# Reading a minibinder interface on a BP74 domain

The surface covered by this binder belongs to a BP74 N-terminal domain-containing protein from Actinomycetes. It is made mostly of loops, bordered by a short helix and a few strand residues, and it mixes greasy side chains with acidic ones.

Target sequence: MRRITTRIGTLAVTLLALTMGQSGQAGAAGDAAYFNMRDITGYNFVIEITRPEVIKEARDIVKSGEHKIVIGRIIKGPAFYNPQWDFHYNPDTISFADAAIEVCDATIPYVEDHLDEAGGPFLPGLYWCPWTGRLTEELTPR

Starting minibinder, 64 residues: NPDEEFLRKLSEEFRADAAILIAQTRAKLAENPPEEREEILEEFKRLRDRLVEQYADAVERRFQ

Modelled complex:
Amino acid sequence: MRRITTRIGTLAVTLLALTMGQSGQAGAAGDAAYFNMRDITGYNFVIEITRPEVIKEARDIVKSGEHKIVIGRIIKGPAFYNPQWDFHYNPDTISFADAAIEVCDATIPYVEDHLDEAGGPFLPGLYWCPWTGRLTEELTPR
Amino acid sequence: NPDEEFLRKLSEEFRADAAILIAQTRAKLAENPPEEREEILEEFKRLRDRLVEQYADAVERRFQ
Repeated sequence: MRRITTRIGTLAVTLLALTMGQSGQAGAAGDAAYFNMRDITGYNFVIEITRPEVIKEARDIVKSGEHKIVIGRIIKGPAFYNPQWDFHYNPDTISFADAAIEVCDATIPYVEDHLDEAGGPFLPGLYWCPWTGRLTEELTPR
Repeated sequence: NPDEEFLRKLSEEFRADAAILIAQTRAKLAENPPEEREEILEEFKRLRDRLVEQYADAVERRFQ
């Protein structure tokens, strides 16, 4: 492409430690859940989900091992749970699909390298639907 | 870093191939009657899965 992107070597990143309100297991503290997505480049990307029905769907996907495409709007800026990436999904916008024919596919590192272009012809509307991304696990406190 | 450069180039190539597949599928949808839409989208899914598998295999060969 015309843009020379300076490589930021992010080889190893400390695991995000998420604390869930275990004493409030009755759902009051479970307004958000966190999932790992891994794509064909081998990189990992953490997704926060806030809508209860979508959290349940994500849990079902992880349990079944079914491949669903994650779709959502990205926000340009880091999130504490995703420190190696300069963007994250808006947690209120997550959905899942079997196929995405829209212009929203890219690998995790591709989005990072072209983030300044996102929201124009690249990732119109800031929607991102990585074809090769798959949910691998729900993140739990350690 | 040659591993990062490999993944960067792979990502660029994958996106280029995906864009071609999308454009071809959209052209088929525009040129065909509505009753053929389901079949066209099913073929798109097969081609997308093959494309993903090709690139996944390339990563596997590079990194074991």

Binder helix 1 runs past target Thr41, Tyr110, Asp105 and Trp131. Helix 2 lies against target Ile101, Trp131, Thr132 and Ile40. Every structure and binding effect here is computed, and none is measured. Each step mutates the best binder so far, called the template, and is judged against it.

## Step 1: A56E

Where does A56E belong: stronger binder, weaker binder, or no change?

Prediction: Stronger binder. On helix 2, Ala56 rests against target Ile40. Glutamate keeps that contact and reaches target Arg134 to form a salt bridge, a plausible source of the gain. A56E enters the template.

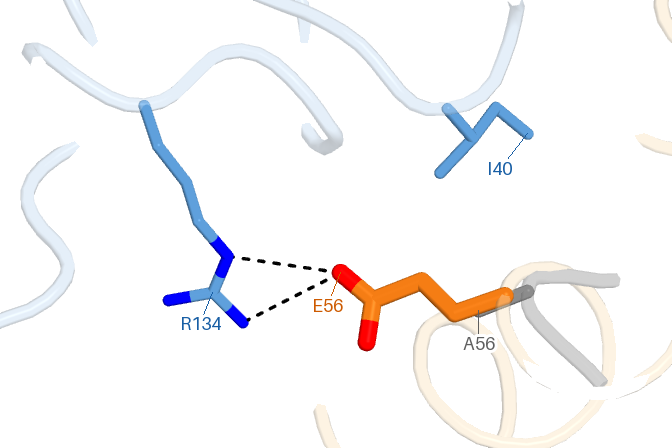
A56E beside target Ile40 and Arg134, with the old side chain gray, the new one orange and target residues blue. Here and below, any dashes link polar atoms that lie close in one sampled model; only those that persist from model to model count as bonds in the text.

## Step 2: A18S and I22T

True or false: A18S with I22T strengthens binding.

Prediction: True, and by a wide margin. On helix 1, Ser18 retains alanine's contact with target Trp131 and adds a hydrogen bond to target Asp105. Thr22 still meets target Ile101 but gives up isoleucine's contact with Trp131. A small hydroxyl seems well suited to the nearby carboxylate, though neither mutation can take the credit alone. Both are carried forward.

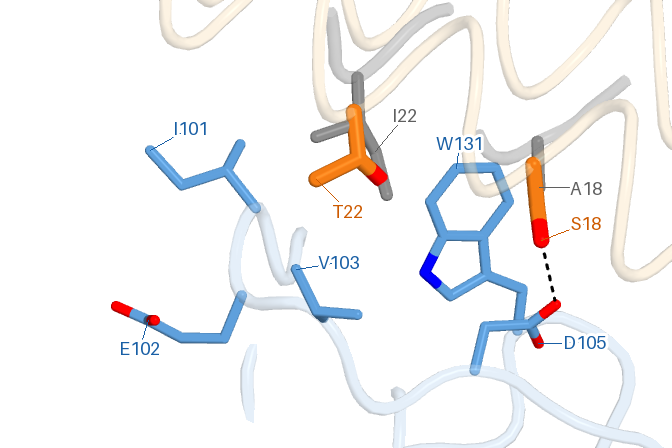
A18S and I22T with target Ile101, Glu102, Val103, Asp105 and Trp131.

## Step 3: E12V and S18W

In which direction, if any, do E12V and S18W move binding?

Prediction: Steeply downward. In the template, binder Glu12 leans on target Tyr110, and Ser18 sits against target Asp105 and Trp131. The variant cannot be placed reliably, so its contacts are unknown. Tryptophan may be too large for serine's space, but the valine could also contribute. Neither is kept.

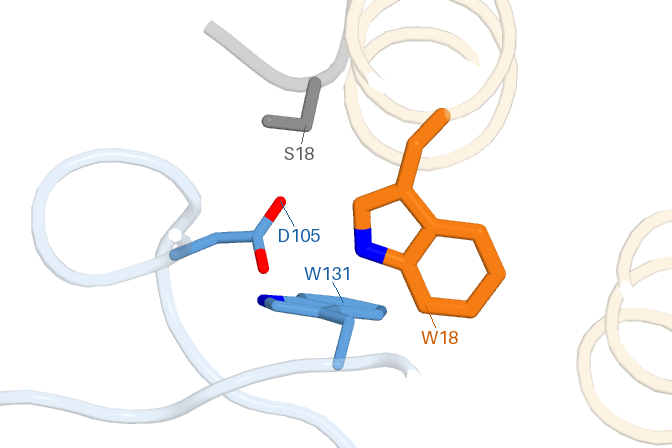
S18W with target Asp105 and Trp131.

## Step 4: V59A

Is V59A deleterious to binding?

Prediction: Yes. Valine and alanine at this helix 2 position both only graze target Ile40. Binder Leu10 and Tyr55 settle against Ile40 in the variant, and binder Lys45 meets target Asp98, so the contacts do not explain the loss. Val59 stays.

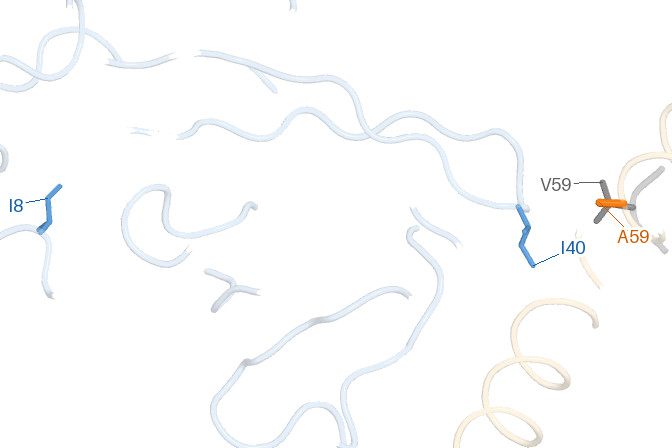
V59A with target Ile8 and Ile40.

## Step 5: R15Y

How would binding shift if the binder took on R15Y?

Prediction: It would probably strengthen. Arg15, on helix 1, hydrogen-bonds to the backbone of target Asp105 and lies against target Tyr110 and Phe122. Tyrosine loses the bond, keeps both aromatic neighbors and adds target Ala106. A ring presumably fits this nonpolar patch better than a flexible, charged chain. R15Y joins the template.

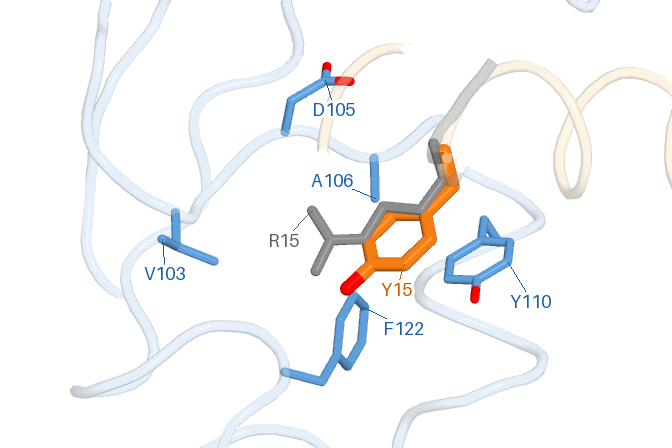
R15Y among target Val103, Asp105, Ala106, Tyr110 and Phe122.

## Step 6: Y15S and S18L

Stronger, weaker or unchanged: how should we class Y15S with S18L?

Prediction: Much weaker, with no trustworthy placement on the target. Ser15 lacks the ring that covers target Ala106, Tyr110 and Phe122. Leu18 is bulkier than serine and has no hydroxyl to offer target Asp105. Either could account for the loss, and the template stands.

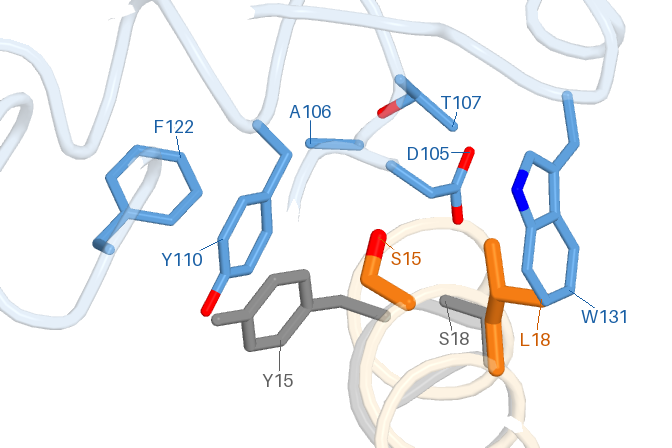
Y15S and S18L laid onto the earlier pose, with target Asp105, Ala106, Thr107, Tyr110, Phe122 and Trp131.

## Step 7: L10Y

True or false: L10Y improves binding.

Prediction: False; binding gets weaker. Leu10, on helix 1, just brushes target Ile40, whereas tyrosine presses against both Ile40 and Thr41. Elsewhere, binder Phe14 gains contact with target Thr107 as Ser11 loses packing there, and binder Phe44 leaves target Ala100. The larger ring may nudge the helices out of their preferred seat. Leu10 remains.

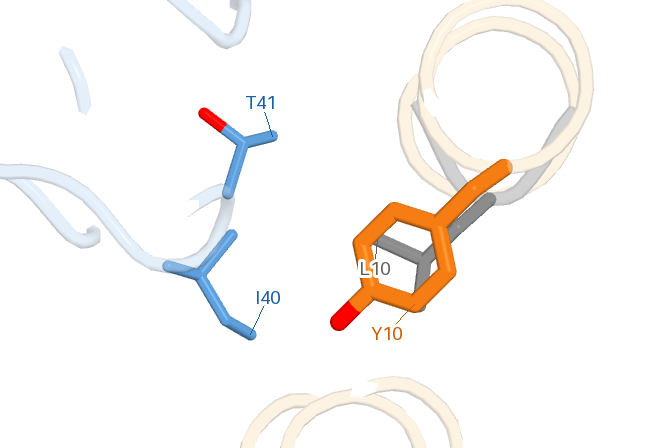
L10Y beside target Ile40 and Thr41.

## Step 8: S18F

Which way, if either, does binding go with S18F?

Prediction: Sharply down, and the complex has no dependable pose. This time position 18 changes alone, so a large ring here is enough to cause the drop. Together with the tryptophan and leucine variants, that suggests little room beside target Asp105 and Trp131. Ser18 is retained.

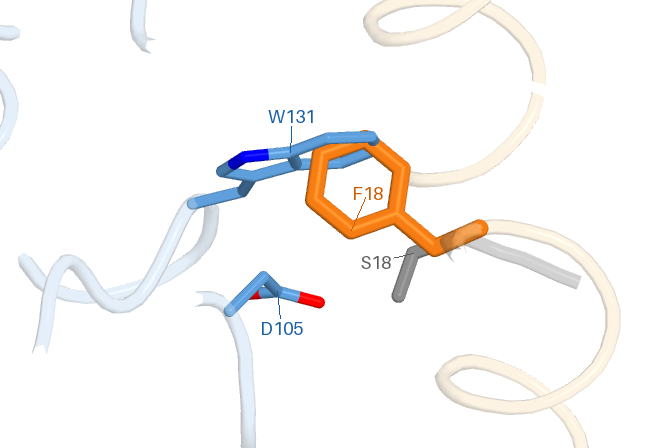
S18F laid onto the earlier pose, with target Asp105 and Trp131.

## Step 9: L10N

Does L10N harm binding?

Prediction: Yes, severely. Asparagine skims target Ile40 just as leucine does, so the interface offers no explanation. Since tyrosine also loses ground, leucine's size and nonpolar character may suit the binder's own packing. The template is unchanged.

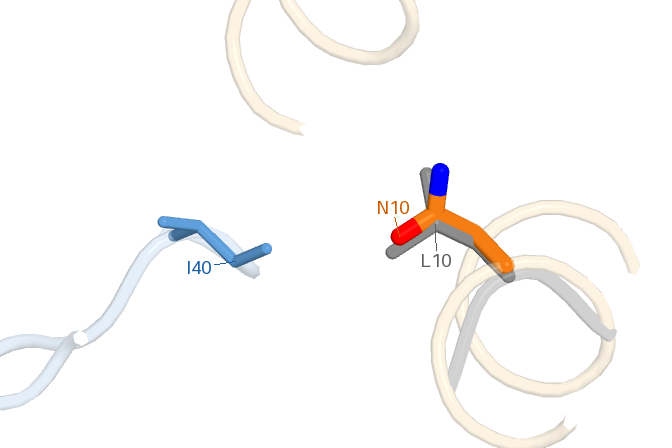
L10N near target Ile40, with the old binder laid onto the new pose.

## Step 10: L51A

What would L51A do to binding?

Prediction: It would likely weaken it greatly. Leu51, on helix 2, makes only glancing contact with target Trp131, and alanine has no lasting contact with the target. That seems too little to explain so large a loss; leucine may also brace the binder residues around Trp131. Leu51 stays.

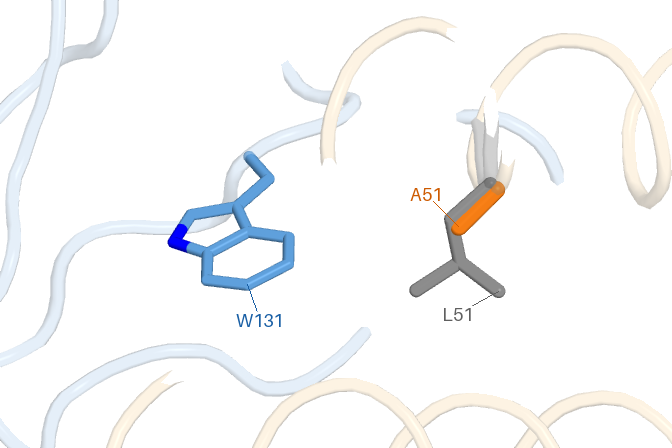
L51A near target Trp131.

## Step 11: E56A

Does E56A give a stronger binder, a weaker one, or no change?

Prediction: No real change. Both side chains rest on target Ile40, and in the current template Glu56 no longer shows its salt bridge to target Arg134. Whatever helps in step 1 appears dispensable in this later setting. With no gain from reverting, Glu56 stays.

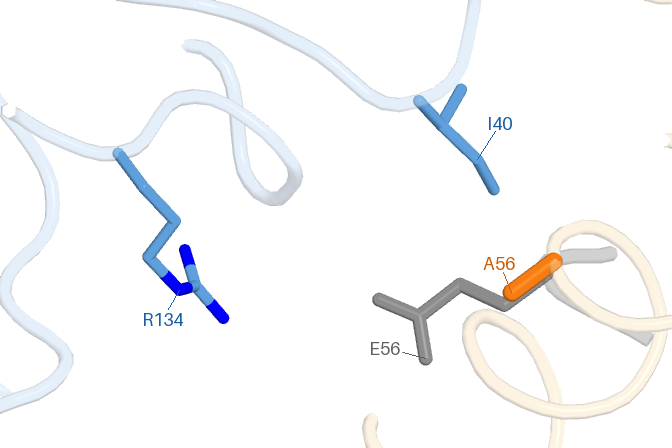
E56A with target Ile40 and Arg134.

## Step 12: V52Q

True or false: V52Q tightens binding.

Prediction: False; it weakens. Glutamine keeps valine's contact from helix 2 to target Thr132. Farther off, binder Ser11 loses target Tyr110, while binder Glu12 hydrogen-bonds to target His114 but approaches the like-charged Asp113. A longer, polar side chain may shift how the binder sits. Val52 is kept.

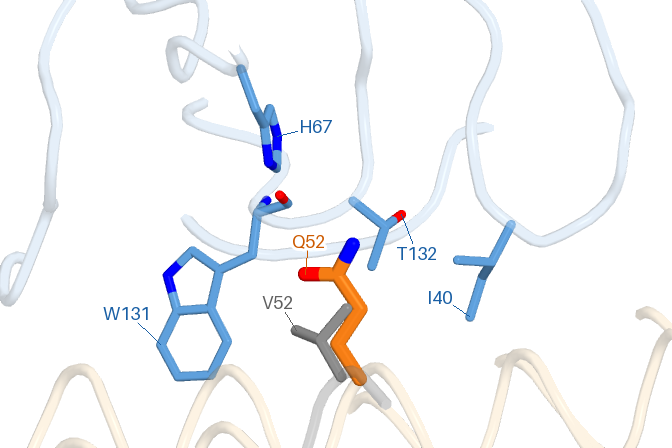
V52Q with target Ile40, His67, Trp131 and Thr132.

## Step 13: V52I and E56K

Do V52I and E56K together send binding up, down or neither?

Prediction: Neither. Ile52 adds target Trp131 to valine's contact with Thr132, and Lys56 lies on target Ile40 as glutamate does. A branched, nonpolar residue at 52 and a reversed charge at 56 both seem tolerable, although opposing effects could cancel. Neither is adopted.

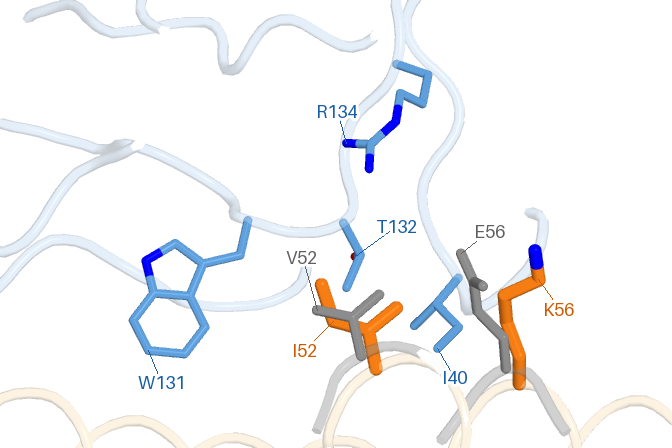
V52I and E56K with target Ile40, Trp131, Thr132 and Arg134.

## Step 14: V52Y

Is V52Y detrimental to binding?

Prediction: Yes, strongly. Tyrosine extends beyond target Thr132 to touch Ile40 and hydrogen-bond with Arg134. Yet binder Phe44 loses target Ala100, and binder Glu12 again nears target Asp113. As with glutamine, extra length probably disturbs the fit more than new contacts can repay. Val52 remains.

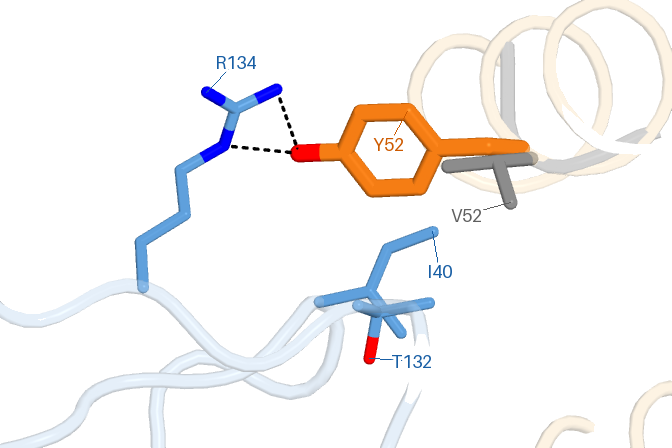
V52Y with target Ile40, Thr132 and Arg134, the old binder laid onto the new pose.

## Step 15: Y55L

How would binding respond to Y55L?

Prediction: It would likely fall a long way. On helix 2, leucine sits more firmly against target Ile40 than tyrosine does, while binder Tyr15 loses target Ala106. These small differences hardly explain the drop; the ring may help hold the binder's shape. Tyr55 stays.

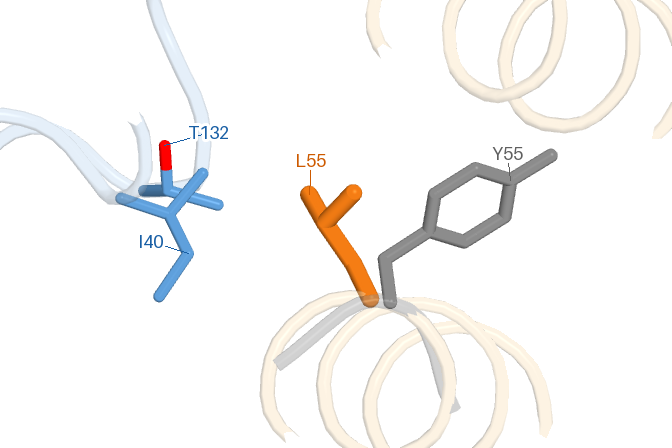
Y55L with target Ile40 and Thr132, the old binder laid onto the new pose.

## Step 16: Y15F

Which bin takes Y15F: stronger, weaker or no change?

Prediction: No change to speak of. Phenylalanine covers target Ala106, Tyr110 and Phe122 just as tyrosine does. The ring therefore appears to do the work, with little help from the hydroxyl. The template keeps Tyr15.

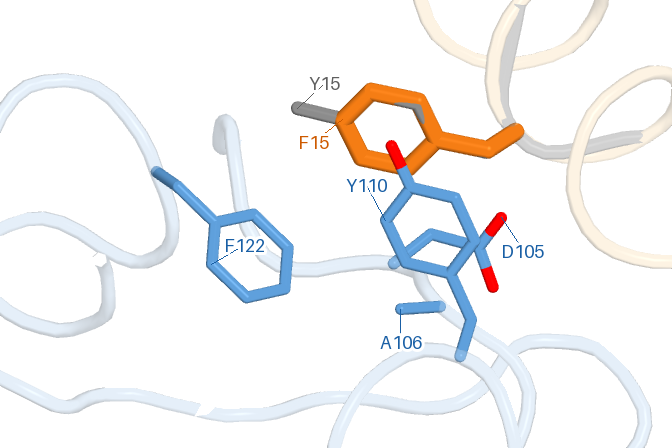
Y15F among target Asp105, Ala106, Tyr110 and Phe122.

## Step 17: R48V

True or false: R48V strengthens binding.

Prediction: False; binding is essentially unchanged. Valine preserves the helix 2 contact with target Trp131 but loses arginine's hydrogen bond to the backbone of target Asp98. Binder Thr25 and Arg26 gain packing on target Ile101, and binder Leu51 on Trp131, which may compensate. Arg48 is retained.

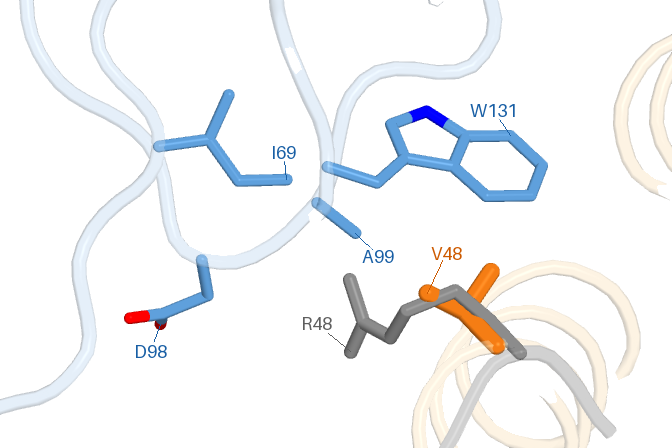
R48V with target Ile69, Asp98, Ala99 and Trp131.

## Step 18: E4G and V59F

What direction, if any, does binding take with E4G and V59F?

Prediction: Far downward. Gly4 loses glutamate's faint contact with target Tyr43, while Phe59 turns a light touch on target Ile40 into packing against Ile40 and Thr41. Glycine could loosen the start of helix 1, or the ring could crowd this edge; the pair cannot tell us which. Both are dropped.

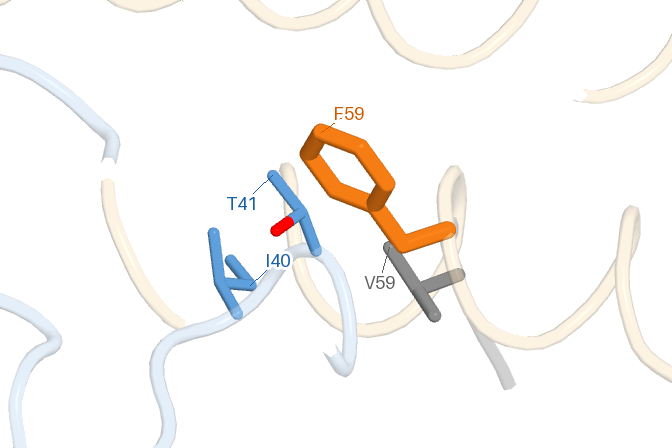
V59F beside target Ile40 and Thr41.

## Step 19: L29E

Is L29E bad for binding?

Prediction: No, it is neutral. Late in helix 1, leucine and glutamate alike scarcely reach target Ile101. Binder Thr22 and Thr25 gain target Glu102 and Ile101, respectively, while binder Tyr15 loses target Ala106. This peripheral position seems able to carry a charge. Leu29 stays.

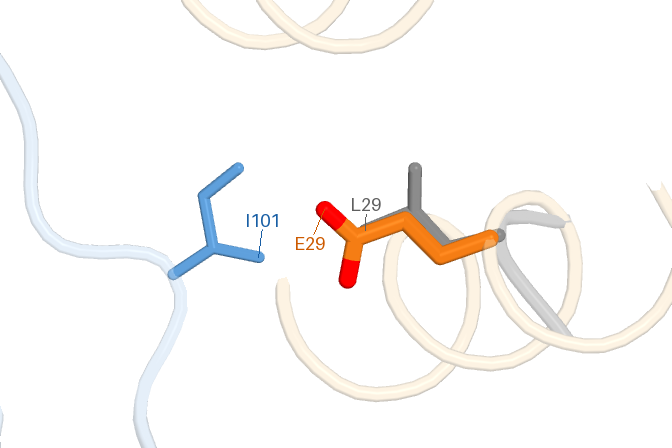
L29E near target Ile101.

## What this target wants

The best design carries R15Y, A18S, I22T and A56E. It has a confidently modelled interface and is predicted to bind far better than the starting binder.

Final sequence: NPDEEFLRKLSEEFYADSAILTAQTRAKLAENPPEEREEILEEFKRLRDRLVEQYEDAVERRFQ

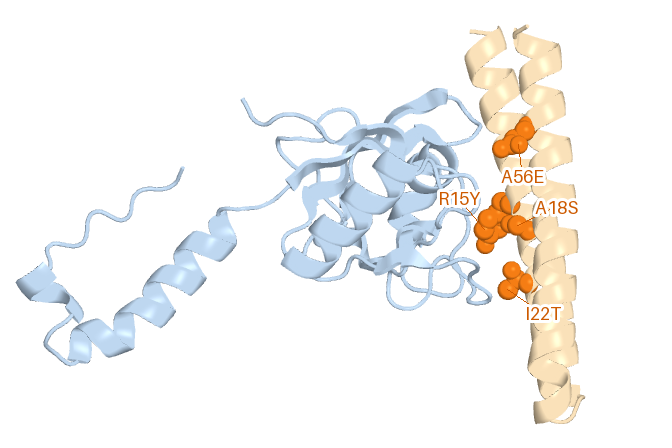
The final complex, with the target pale blue, the binder pale orange and side chains that differ from the start as orange spheres.

The predictions favor a binder that surrounds target Trp131, here with Phe14, Ser18, Leu21, Phe44 and Arg48. They favor an aromatic ring at binder position 15 against target Ala106, Tyr110 and Phe122, and a small residue at 18, where serine hydrogen-bonds to target Asp105. That serine's benefit is seen only together with Thr22. Position 52 suits a compact, branched, nonpolar side chain over target Thr132. Binder Ser11 hydrogen-bonds to target Thr107 and binder Arg8 pairs with target Asp113, though neither is tested by mutation.

Binder positions 29, 48 and 56 appear forgiving. Leu10, Leu51, Tyr55 and Val59 are best preserved, even though they hardly touch the target. The predictions argue against bulk at 18, long side chains at 52, and extra rings aimed at target Ile40, where added contact repeatedly comes with weaker computed binding.